# Editing an antibody Fv against MecI

Target, the methicillin resistance regulatory protein MecI from Bacteroidota: METLTKTEEKVMHILWHLKKGFVKDVLERMGEPQPPYNTISSLIRLLEKKGFVGHTAYGKTHEYHPLISKAAYRKFVFKNYLASYFEGSPEKVVSFMVKEQELSPEEIRKMLELLEKNDSAN

Starting Fv: VH: QVQLVQSGAEVKKPGSSVKVSCKASGYDLDFYGIEWVRQAPGQGLEWMGIIYPGADYIDYNQRFKGRVTITADESTSTAYMELSSLRSEDTAVYYCARGLARGLGALDLWGQGTLVTVSS VL: DIVMTQTPLSLSVTPGQPASISCRSSQSLVEEKDNIYLHWYLQKPGQSPQLLIYEGSNRFSGVPDRFSGSGSGTDFTLKISRVEAEDVGVYYCMQSLSKPYTFGQGTKLEIK

Modelled complex:
């Protein structure tokens, strides 16, 4: 699986929201000014070749849908960053966030309590 | 080691149902579809349907719609195919297969197959 | 449904000689951006199918270079430049453009 460009991610976010759609449905959500139809059509076909989207054929027109969920892509990107910048260690991510004041020790404690409560309920 | 391992052979009576399992090992089911293909004795390959568990996407060959149900359990990395109202012509080897991530639906990994025999 | 027609249905080849298998689809499998929805599989005796060629011409990992795929539109060809004993089995083409996905009837390759 490959990382997506910013434009590819924007298209994927639209398709994740829509669940399925034609090129025109994606264009309507691209904002102003809209990119040319053929630009978005070509990008979606590239996403299909990369395995991110599939289609249902209606003659020569395709309706597209995601094949990779947003959650799955997030997991992939996070694993890559974890490997590249944190030696594959989730502990180092948490330690970094605490040192940079992005995560307090109290927030960690609350997260642990929620995890223990969910495990006990199941 | 990347593999698909299917449940064992089954003998069924006409009118009953069969549920074949397909366990994925060595890769993450969230990133791939699982497809089901059957092969009657001495015959070619027939596509039955597809599931992408992570994307909540399921589609069936219309020939089987109403008799086939494809499901997946991501927590156990296992896909299932259930075929109901079995007939003698449903005797076949049932395969699960995975799509190649960059292959436009090419099937790069196949299970060992599950023989289902339907006889009275 | 897209009909996939293979020729020949059976092929007997002397070891070391070339083989050629044709697959014809009832509609084009090639889209404007060179997306080609045609794939080739080999099913050796007693085994599950295995991928040989994807998207018309790309050899899958581990497939010997004596296997090649070509074609466009509705006409596709699998070639084996020098047939070897391990190439025995049934060859299938498959389309993935339109559901249901469909296979050719198969071409049985035997050693003469």
């Amino acid at each position: 699986m490959e990382t997506l460009t910013k434009t590819e991610e924007k298209v994927m976010h639209i398709l994740w929201h829509l669940k399925k759609g034609f090129v025109k449905d994606v264009l309507e959500r691209m904002g102003e000014p809209q990119p040319p139809y053929n630009t978005i059509s070509s990008l979606i076909r590239l996403l299909e070749k990369k395995g991110f989207v599939g289609h249902t054929a209606y003659g020569k027109t395709h309706e597209y849908h995601p094949l990779i969920s947003k959650a799955a892509y997030r997991k992939f990107v996070f694993k890559n960053y974890l490997a590249s910048y944190f030696e594959g260690s989730p502990e180092k991510v948490v330690s970094f966030m605490v040192k940079e004041q992005e995560l307090s020790p109290e927030e960690i404690r609350k997260m642990l309590e929620l995890l223990e409560k969910n495990d006990s309920a199941n | 080691q990347v593999q698909l391992v299917q449940s064992g052979a089954e003998v069924k009576k006409p009118g009953s149902s069969v549920k074949v399992s397909c366990k994925a090992s060595g890769y993450d089911l969230d990133f791939y579809g699982i497809e089901w293909v059957r092969q009657a004795p001495g015959q070619g390959l027939e596509w039955m349907g597809i599931i992408y568990p992570g994307a909540d996407y399921i589609d069936y060959n219309q020939r089987f719609k109403g008799r086939v149900t494809i499901t997946a359990d991501e927590s156990t990395s296992t896909a299932y195919m259930e075929l109901s109202s079995l007939r003698s012509e449903d005797t076949a080897v049932y395969y699960c297969a995975r799509g190649l991530a960059r292959g436009l639906g090419a099937l790069d990994l196949w299970g060992q197959g599950t023989l289902v025999t339907v006889s009275s | 449904d897209i009909v996939m027609t293979q020729t020949p249905l059976s092929l007997s080849v002397t070891p070391g000689q070339p083989a050629s298998i044709s697959c014809r689809s009832s509609q084009s499998l090639v889209e404007e951006k060179d997306n080609i929805y045609l794939h080739w599989y080999l099913q050796k005796p007693g085994q599950s199918p295995q991928l040989l060629i994807y998207e018309g011409s790309n050899r899958f990992s581990g497939v010997p270079d004596r296997f090649s795929g070509s074609g466009s539109g509705t006409d596709f060809t699998l070639k084996i430049s020098r047939v070897e004993a391990e190439d025995v089995g049934v060859y299938y083409c498959m389309q993935s453009l339109s559901k249901p996905y469909t296979f050719g009837q198969g071409t049985k390759l035997e050693i003469k």

Numbering is sequential along each chain. Antibody residues are marked heavy or light; unmarked residues belong to the target.

The heavy chain covers a largely hydrophobic patch formed by target Met1, Leu67, Ile68, Ala72 and Phe76, with salt bridges to Glu2 and Lys75. The light chain faces a charged helix carrying Arg45, Glu48 and Lys49, and strands carrying His55 and His62. All structures and effects here are computed predictions, untested by experiment.

## Trial 1: heavy Phe31Leu + light Ser98Pro

Heavy Phe31Leu + light Ser98Pro is predicted to weaken binding greatly relative to the start. Heavy Phe31 originally sits against Met1, Ile68, Ala72, Lys75 and Phe76, while light Ser98 grazes Ala57. The variant cannot be placed reliably. Leucine may underfill the patch, or proline may distort CDR-L3.

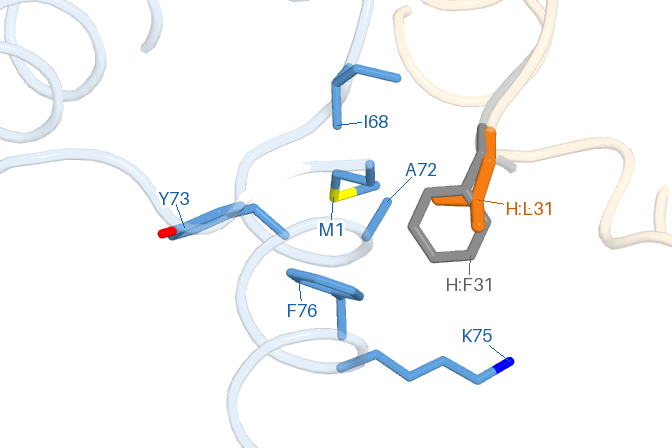
Heavy Phe31Leu near target Met1, Ile68 and Phe76, with the old side chain gray, the new one orange and target residues blue. Dashes in these pictures mark polar contacts in a single prediction; the text counts only contacts that most of the models share.

## Trial 2: heavy Ala55Asp + light Glu31Asp

With heavy Ala55Asp + light Glu31Asp, predicted affinity decreases sharply, and no dependable pose emerges. Heavy Ala55 rests on Leu67, probably a poor neighbour for a carboxylate. Shortening light Glu31 could also break its hydrogen bond to His62.

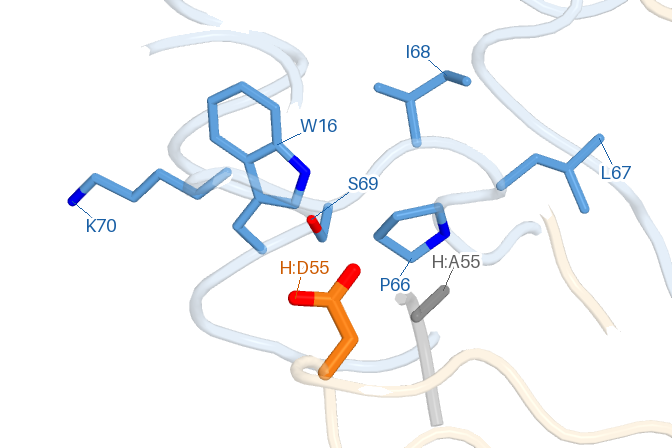
Heavy Ala55Asp beside target Pro66, Leu67 and Ile68.

## Trial 3: light Asp34Lys + light Ser96Arg

Light Asp34Lys + light Ser96Arg is predicted to strengthen binding and becomes the running best. Light position 34 keeps its backbone hydrogen bond to Lys49, and light Arg96 brushes His55, where serine made no lasting contact. Heavy Ala101 loses its backbone bond to Gly51, and heavy Arg102 its packing against Glu2. These contacts do not explain the gain.

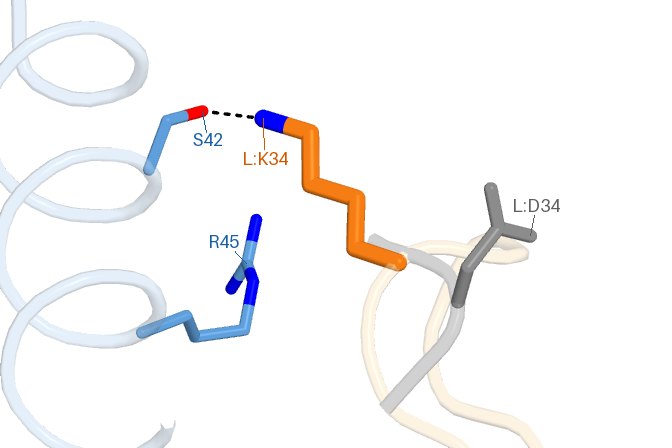
Light Asp34Lys near target Ser42 and Arg45.

## Trial 4: heavy Asp30Tyr + heavy Tyr52Met

Predicted affinity decreases steeply with heavy Asp30Tyr + heavy Tyr52Met, leaving the binding geometry uncertain. The edits remove a salt bridge to Lys75 and an aromatic ring against Leu67; either loss could be responsible.

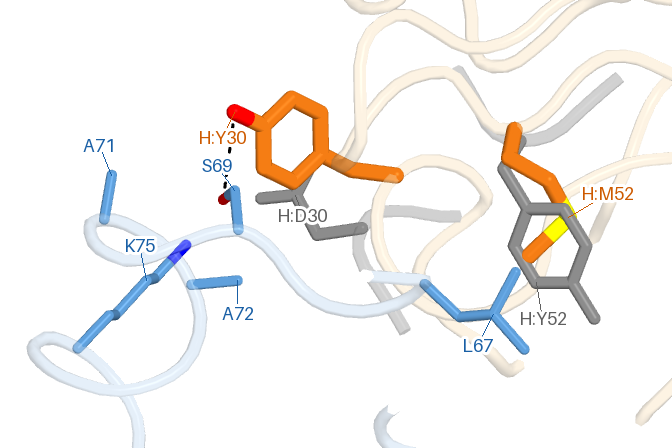
Heavy Asp30Tyr + heavy Tyr52Met with target Leu67, Ala72 and Lys75.

## Trial 5: heavy Arg102Glu + heavy Leu104Lys

Heavy Arg102Glu + heavy Leu104Lys is predicted to weaken binding severely. In the running best, heavy Arg102 pairs with Glu2 and leans on Lys50, while heavy Leu104 lies against Glu48 and Lys49. The variant has no reliable pose, but Glu2 may repel the new glutamate, and Lys49 the new lysine.

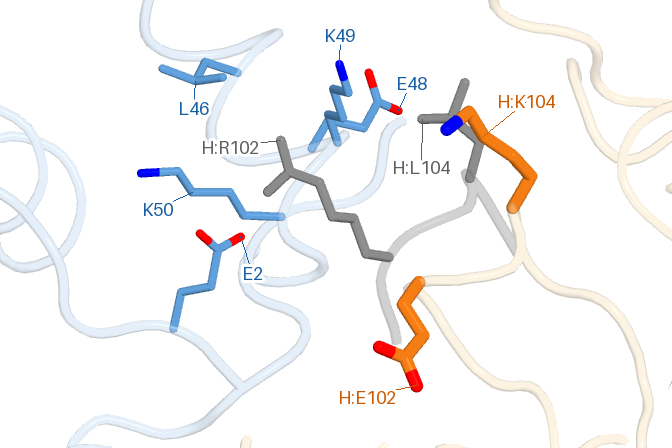
Heavy Arg102Glu + heavy Leu104Lys with target Glu2, Glu48, Lys49 and Lys50.

## Trial 6: heavy Arg102Lys + light Glu31Tyr

With heavy Arg102Lys + light Glu31Tyr, predicted affinity increases, and both edits carry forward. Heavy Lys102 preserves the Glu2 salt bridge. Light Tyr31 gives up glutamate's salt bridge to Arg45 but still packs against Arg45 and His62, adding hydrogen bonds to the backbone of Lys60 and His62. The bond from heavy Ala101 to Gly51 also returns. Tyrosine's reach plausibly helps, although its effect is not isolated.

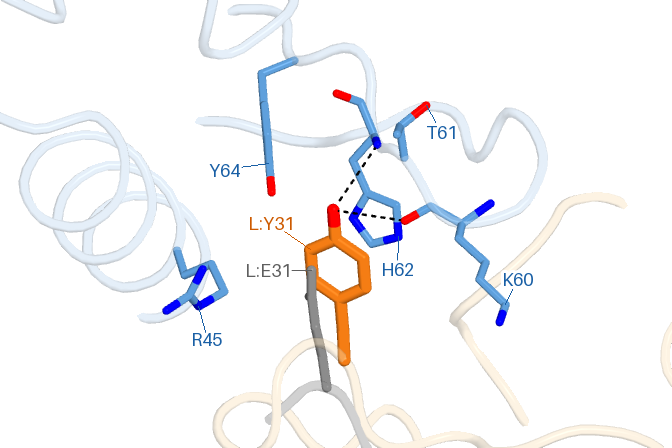
Light Glu31Tyr among target Arg45, Lys60 and His62.

## Trial 7: heavy Gly54Asp + light Lys34Asp

Heavy Gly54Asp + light Lys34Asp is predicted to strengthen binding, giving a new running best. Where glycine only skimmed Ser69, heavy Asp54 hydrogen-bonds to its side chain and backbone. Light Lys34, by now only loosely touching Arg45 and Lys49, reverts to an aspartate that packs and forms a salt bridge with Arg45. Together these gains seem to outweigh light Glu32 losing its own Arg45 bridge and heavy Phe31 leaving Lys75.

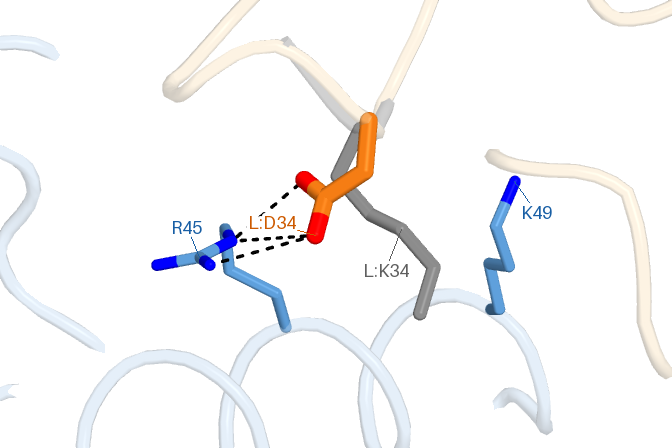
Light Lys34Asp beside target Arg45 and Lys49.

## Trial 8: heavy Tyr52Leu + light Leu97Val

For heavy Tyr52Leu + light Leu97Val, predicted affinity decreases greatly, and the complex cannot be modelled confidently. Leucine may cover Leu67 less well than tyrosine does. Light Leu97 bonds to His55 through its backbone, which a beta-branched valine might shift.

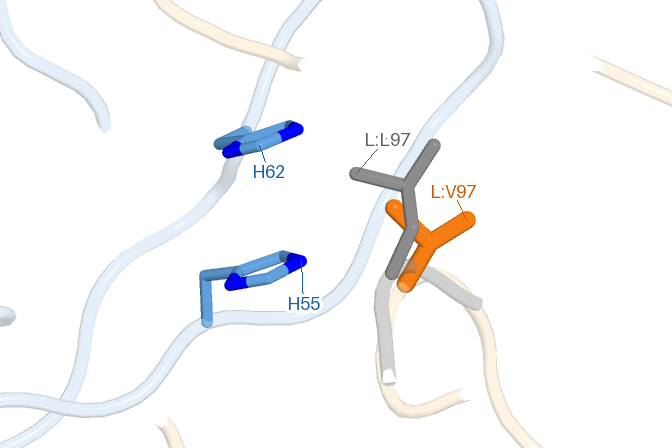
Light Leu97Val near target His55 and His62.

## Trial 9: heavy Asp54Gln + heavy Gly103Phe

Heavy Asp54Gln + heavy Gly103Phe is predicted to weaken binding substantially. Glutamine loses the Ser69 hydrogen bonds, and phenylalanine, like glycine, hardly meets Lys49. The Glu2 salt bridge and the bond from light Tyr31 to Lys60 also disappear, suggesting a wider disturbance.

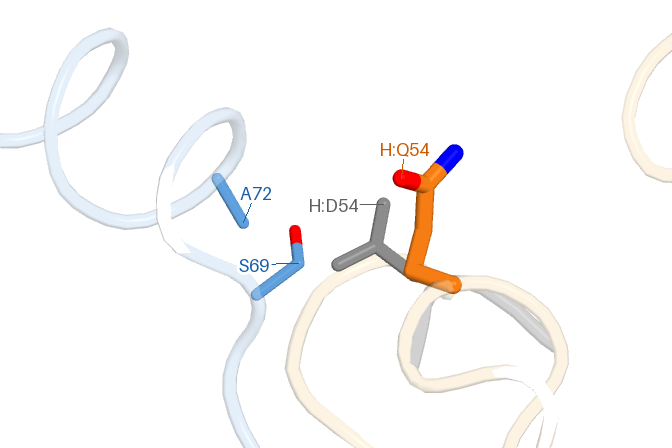
Heavy Asp54Gln beside target Ser69 and Ala72.

## Trial 10: heavy Leu104Tyr + light Leu97Asn

Predicted affinity decreases sharply with heavy Leu104Tyr + light Leu97Asn. Tyrosine retains the packing against Glu48 and Lys49, and asparagine the backbone bond to His55. The cost may be indirect: heavy Tyr57 leaves Leu67, and the Glu2 bridge and Lys60 bond are lost.

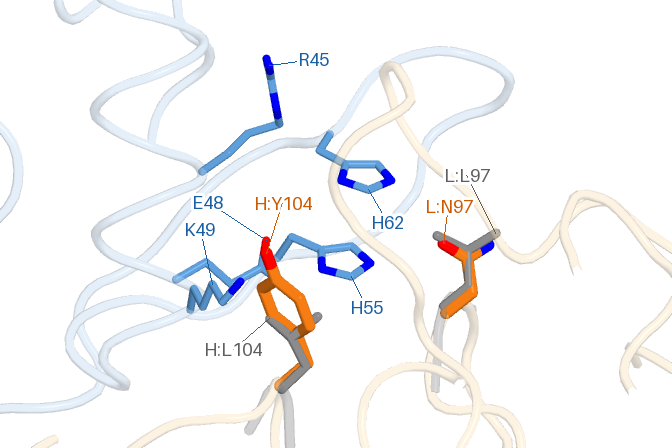
Heavy Leu104Tyr + light Leu97Asn with target Glu48, Lys49 and His55.

## Trial 11: heavy Leu104Gly + light Glu32Gly

Heavy Leu104Gly + light Glu32Gly is predicted to weaken binding greatly. The heavy edit strips packing from Glu48 and Lys49, and the light edit from Arg45. Light Asn35 gains contact with Arg45, apparently too little to compensate. Even charged residues have hydrocarbon stems to pack against, and glycine has no side chain to cover them.

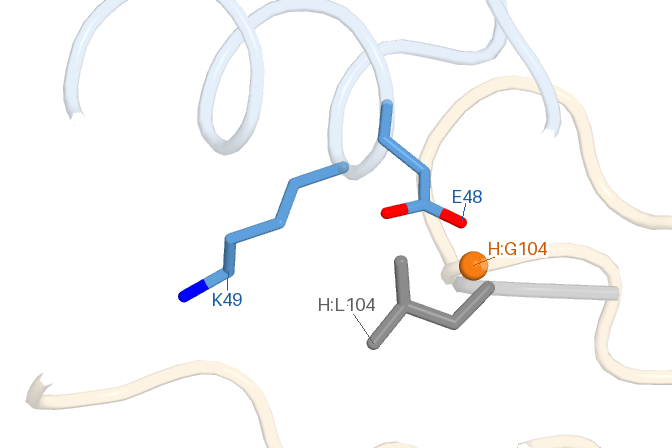
Heavy Leu104Gly beside target Glu48 and Lys49.

## Trial 12: heavy Phe31Met + heavy Tyr52Glu

With heavy Phe31Met + heavy Tyr52Glu, predicted affinity decreases steeply, and the antibody's placement becomes uncertain. Flexible methionine may fit Met1, Ile68 and Ala72 less snugly than phenylalanine, while glutamate would put a charge where tyrosine covered Leu67.

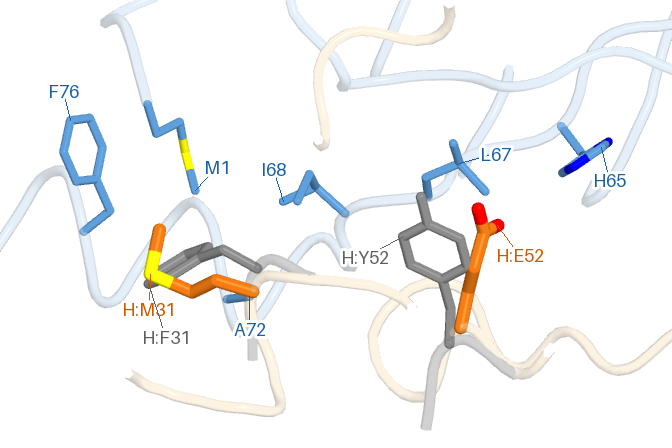
Heavy Phe31Met + heavy Tyr52Glu, overlaid on the earlier design's pose, with target Met1, Leu67 and Ile68.

## Trial 13: heavy Asp54Phe + light Tyr37His

Heavy Asp54Phe + light Tyr37His is predicted to weaken binding severely, with no trustworthy pose. Phenylalanine's side chain cannot hydrogen-bond to Ser69. Histidine may be too short to replace light Tyr37, which bonds to Glu48 and nestles against Glu48, His55 and His62.

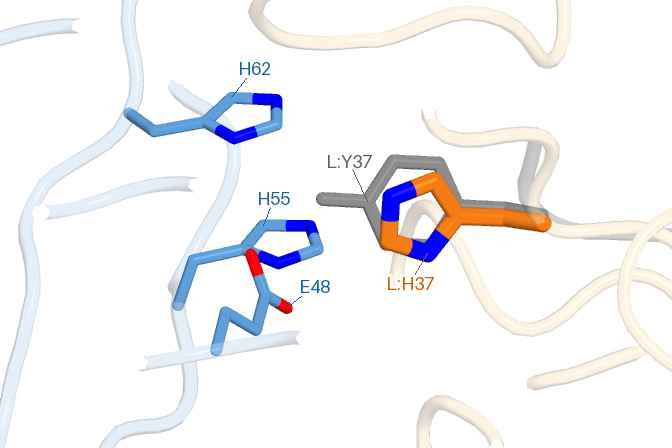
Light Tyr37His, overlaid on the earlier design's pose, with target Glu48, His55 and His62.

## Trial 14: heavy Asp30Gln + light Glu55Asp

Heavy Asp30Gln + light Glu55Asp leaves predicted affinity about unchanged, and the running best stays. Heavy Gln30 replaces the Lys75 salt bridge with a hydrogen bond and adds packing against Ala72. The shorter light Asp55 loses the Lys49 bridge. The Glu2 bridge and bonds to the Gly51 and Ser69 backbones also go, so the contacts do not readily explain the tie.

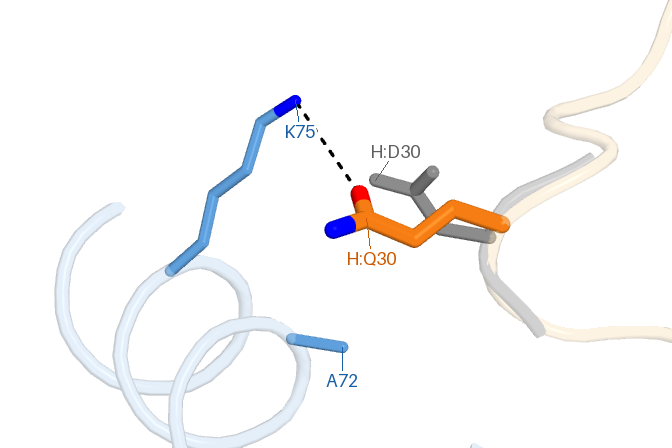
Heavy Asp30Gln near target Ala72 and Lys75.

## Trial 15: heavy Tyr57Asn + light Asn35Gly

Predicted affinity decreases greatly with heavy Tyr57Asn + light Asn35Gly. Heavy Tyr57 covers His65 and Leu67, whereas asparagine only grazes His65. Light Gly35 loses the hydrogen bond to the Arg45 backbone. Heavy Phe31 also leaves Ile68, and heavy Ala55 leaves Leu67, suggesting a looser hold on the hydrophobic patch.

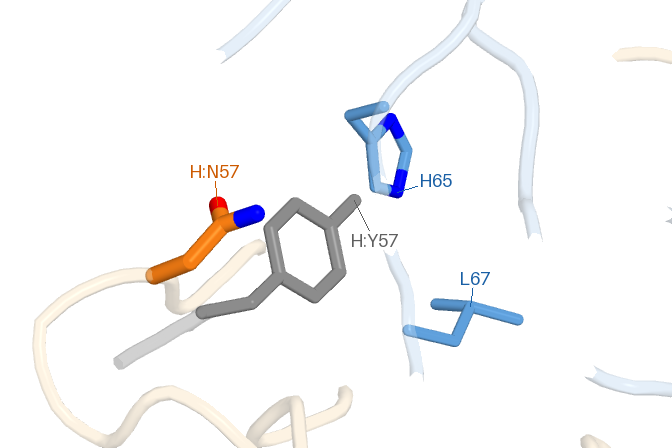
Heavy Tyr57Asn beside target His65 and Leu67.

## Trial 16: heavy Leu104Tyr + light Tyr31Ala

Heavy Leu104Tyr + light Tyr31Ala is predicted to weaken binding sharply. Heavy Tyr104 again maintains contact with Glu48 and Lys49, but light Ala31 no longer reaches Arg45, Lys60 or His62. That loss probably matters, although heavy Tyr104, shared with trial 10, may contribute.

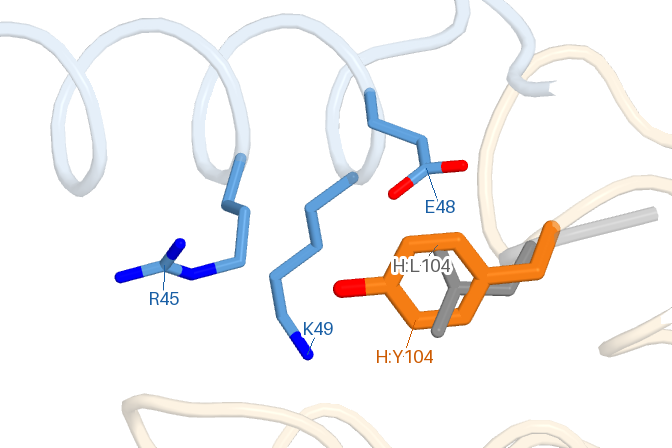
Heavy Leu104Tyr near target Arg45, Glu48 and Lys49.

## The final design

The overall best comes from trial 7: VH: QVQLVQSGAEVKKPGSSVKVSCKASGYDLDFYGIEWVRQAPGQGLEWMGIIYPDADYIDYNQRFKGRVTITADESTSTAYMELSSLRSEDTAVYYCARGLAKGLGALDLWGQGTLVTVSS VL: DIVMTQTPLSLSVTPGQPASISCRSSQSLVYEKDNIYLHWYLQKPGQSPQLLIYEGSNRFSGVPDRFSGSGSGTDFTLKISRVEAEDVGVYYCMQRLSKPYTFGQGTKLEIK

It differs from the start by heavy Gly54Asp + heavy Arg102Lys + light Glu31Tyr + light Ser96Arg. Its predicted affinity is far higher, and its interface is modelled with moderate confidence.

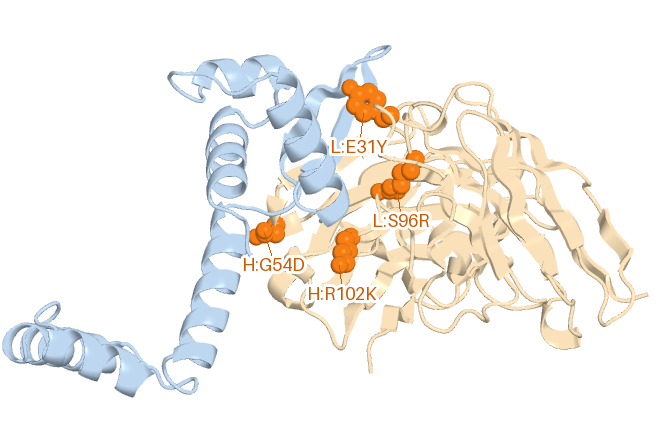
The final complex, with the target pale blue, the antibody pale orange and side chains that differ from the start as orange spheres.

## What MecI wants from a binder

Because the edits come in pairs, preferences at single positions are inferences. On the hydrophobic patch, the predictions favor aromatic heavy Phe31, Tyr52 and Tyr57, with small heavy Ala55 beside Leu67. Around it, they favor aspartate at heavy 54 for Ser69 and a positive charge at heavy 102 for Glu2. Heavy 30 appears to accept aspartate or glutamine opposite Lys75.

Along the charged helix and the strands, the predictions favor leucine at heavy 104, tyrosines at light 31 and 37 that both pack and hydrogen-bond, and acidic or polar side chains at light 32, 34 and 35 facing Arg45. Light 97 binds through its backbone, yet leucine remains the safest choice there.

They disfavor carboxylates beside Leu67, like charges facing Glu2 or Lys49, extra bulk at heavy 103 or 104, and trading the interface's aromatic rings for smaller side chains.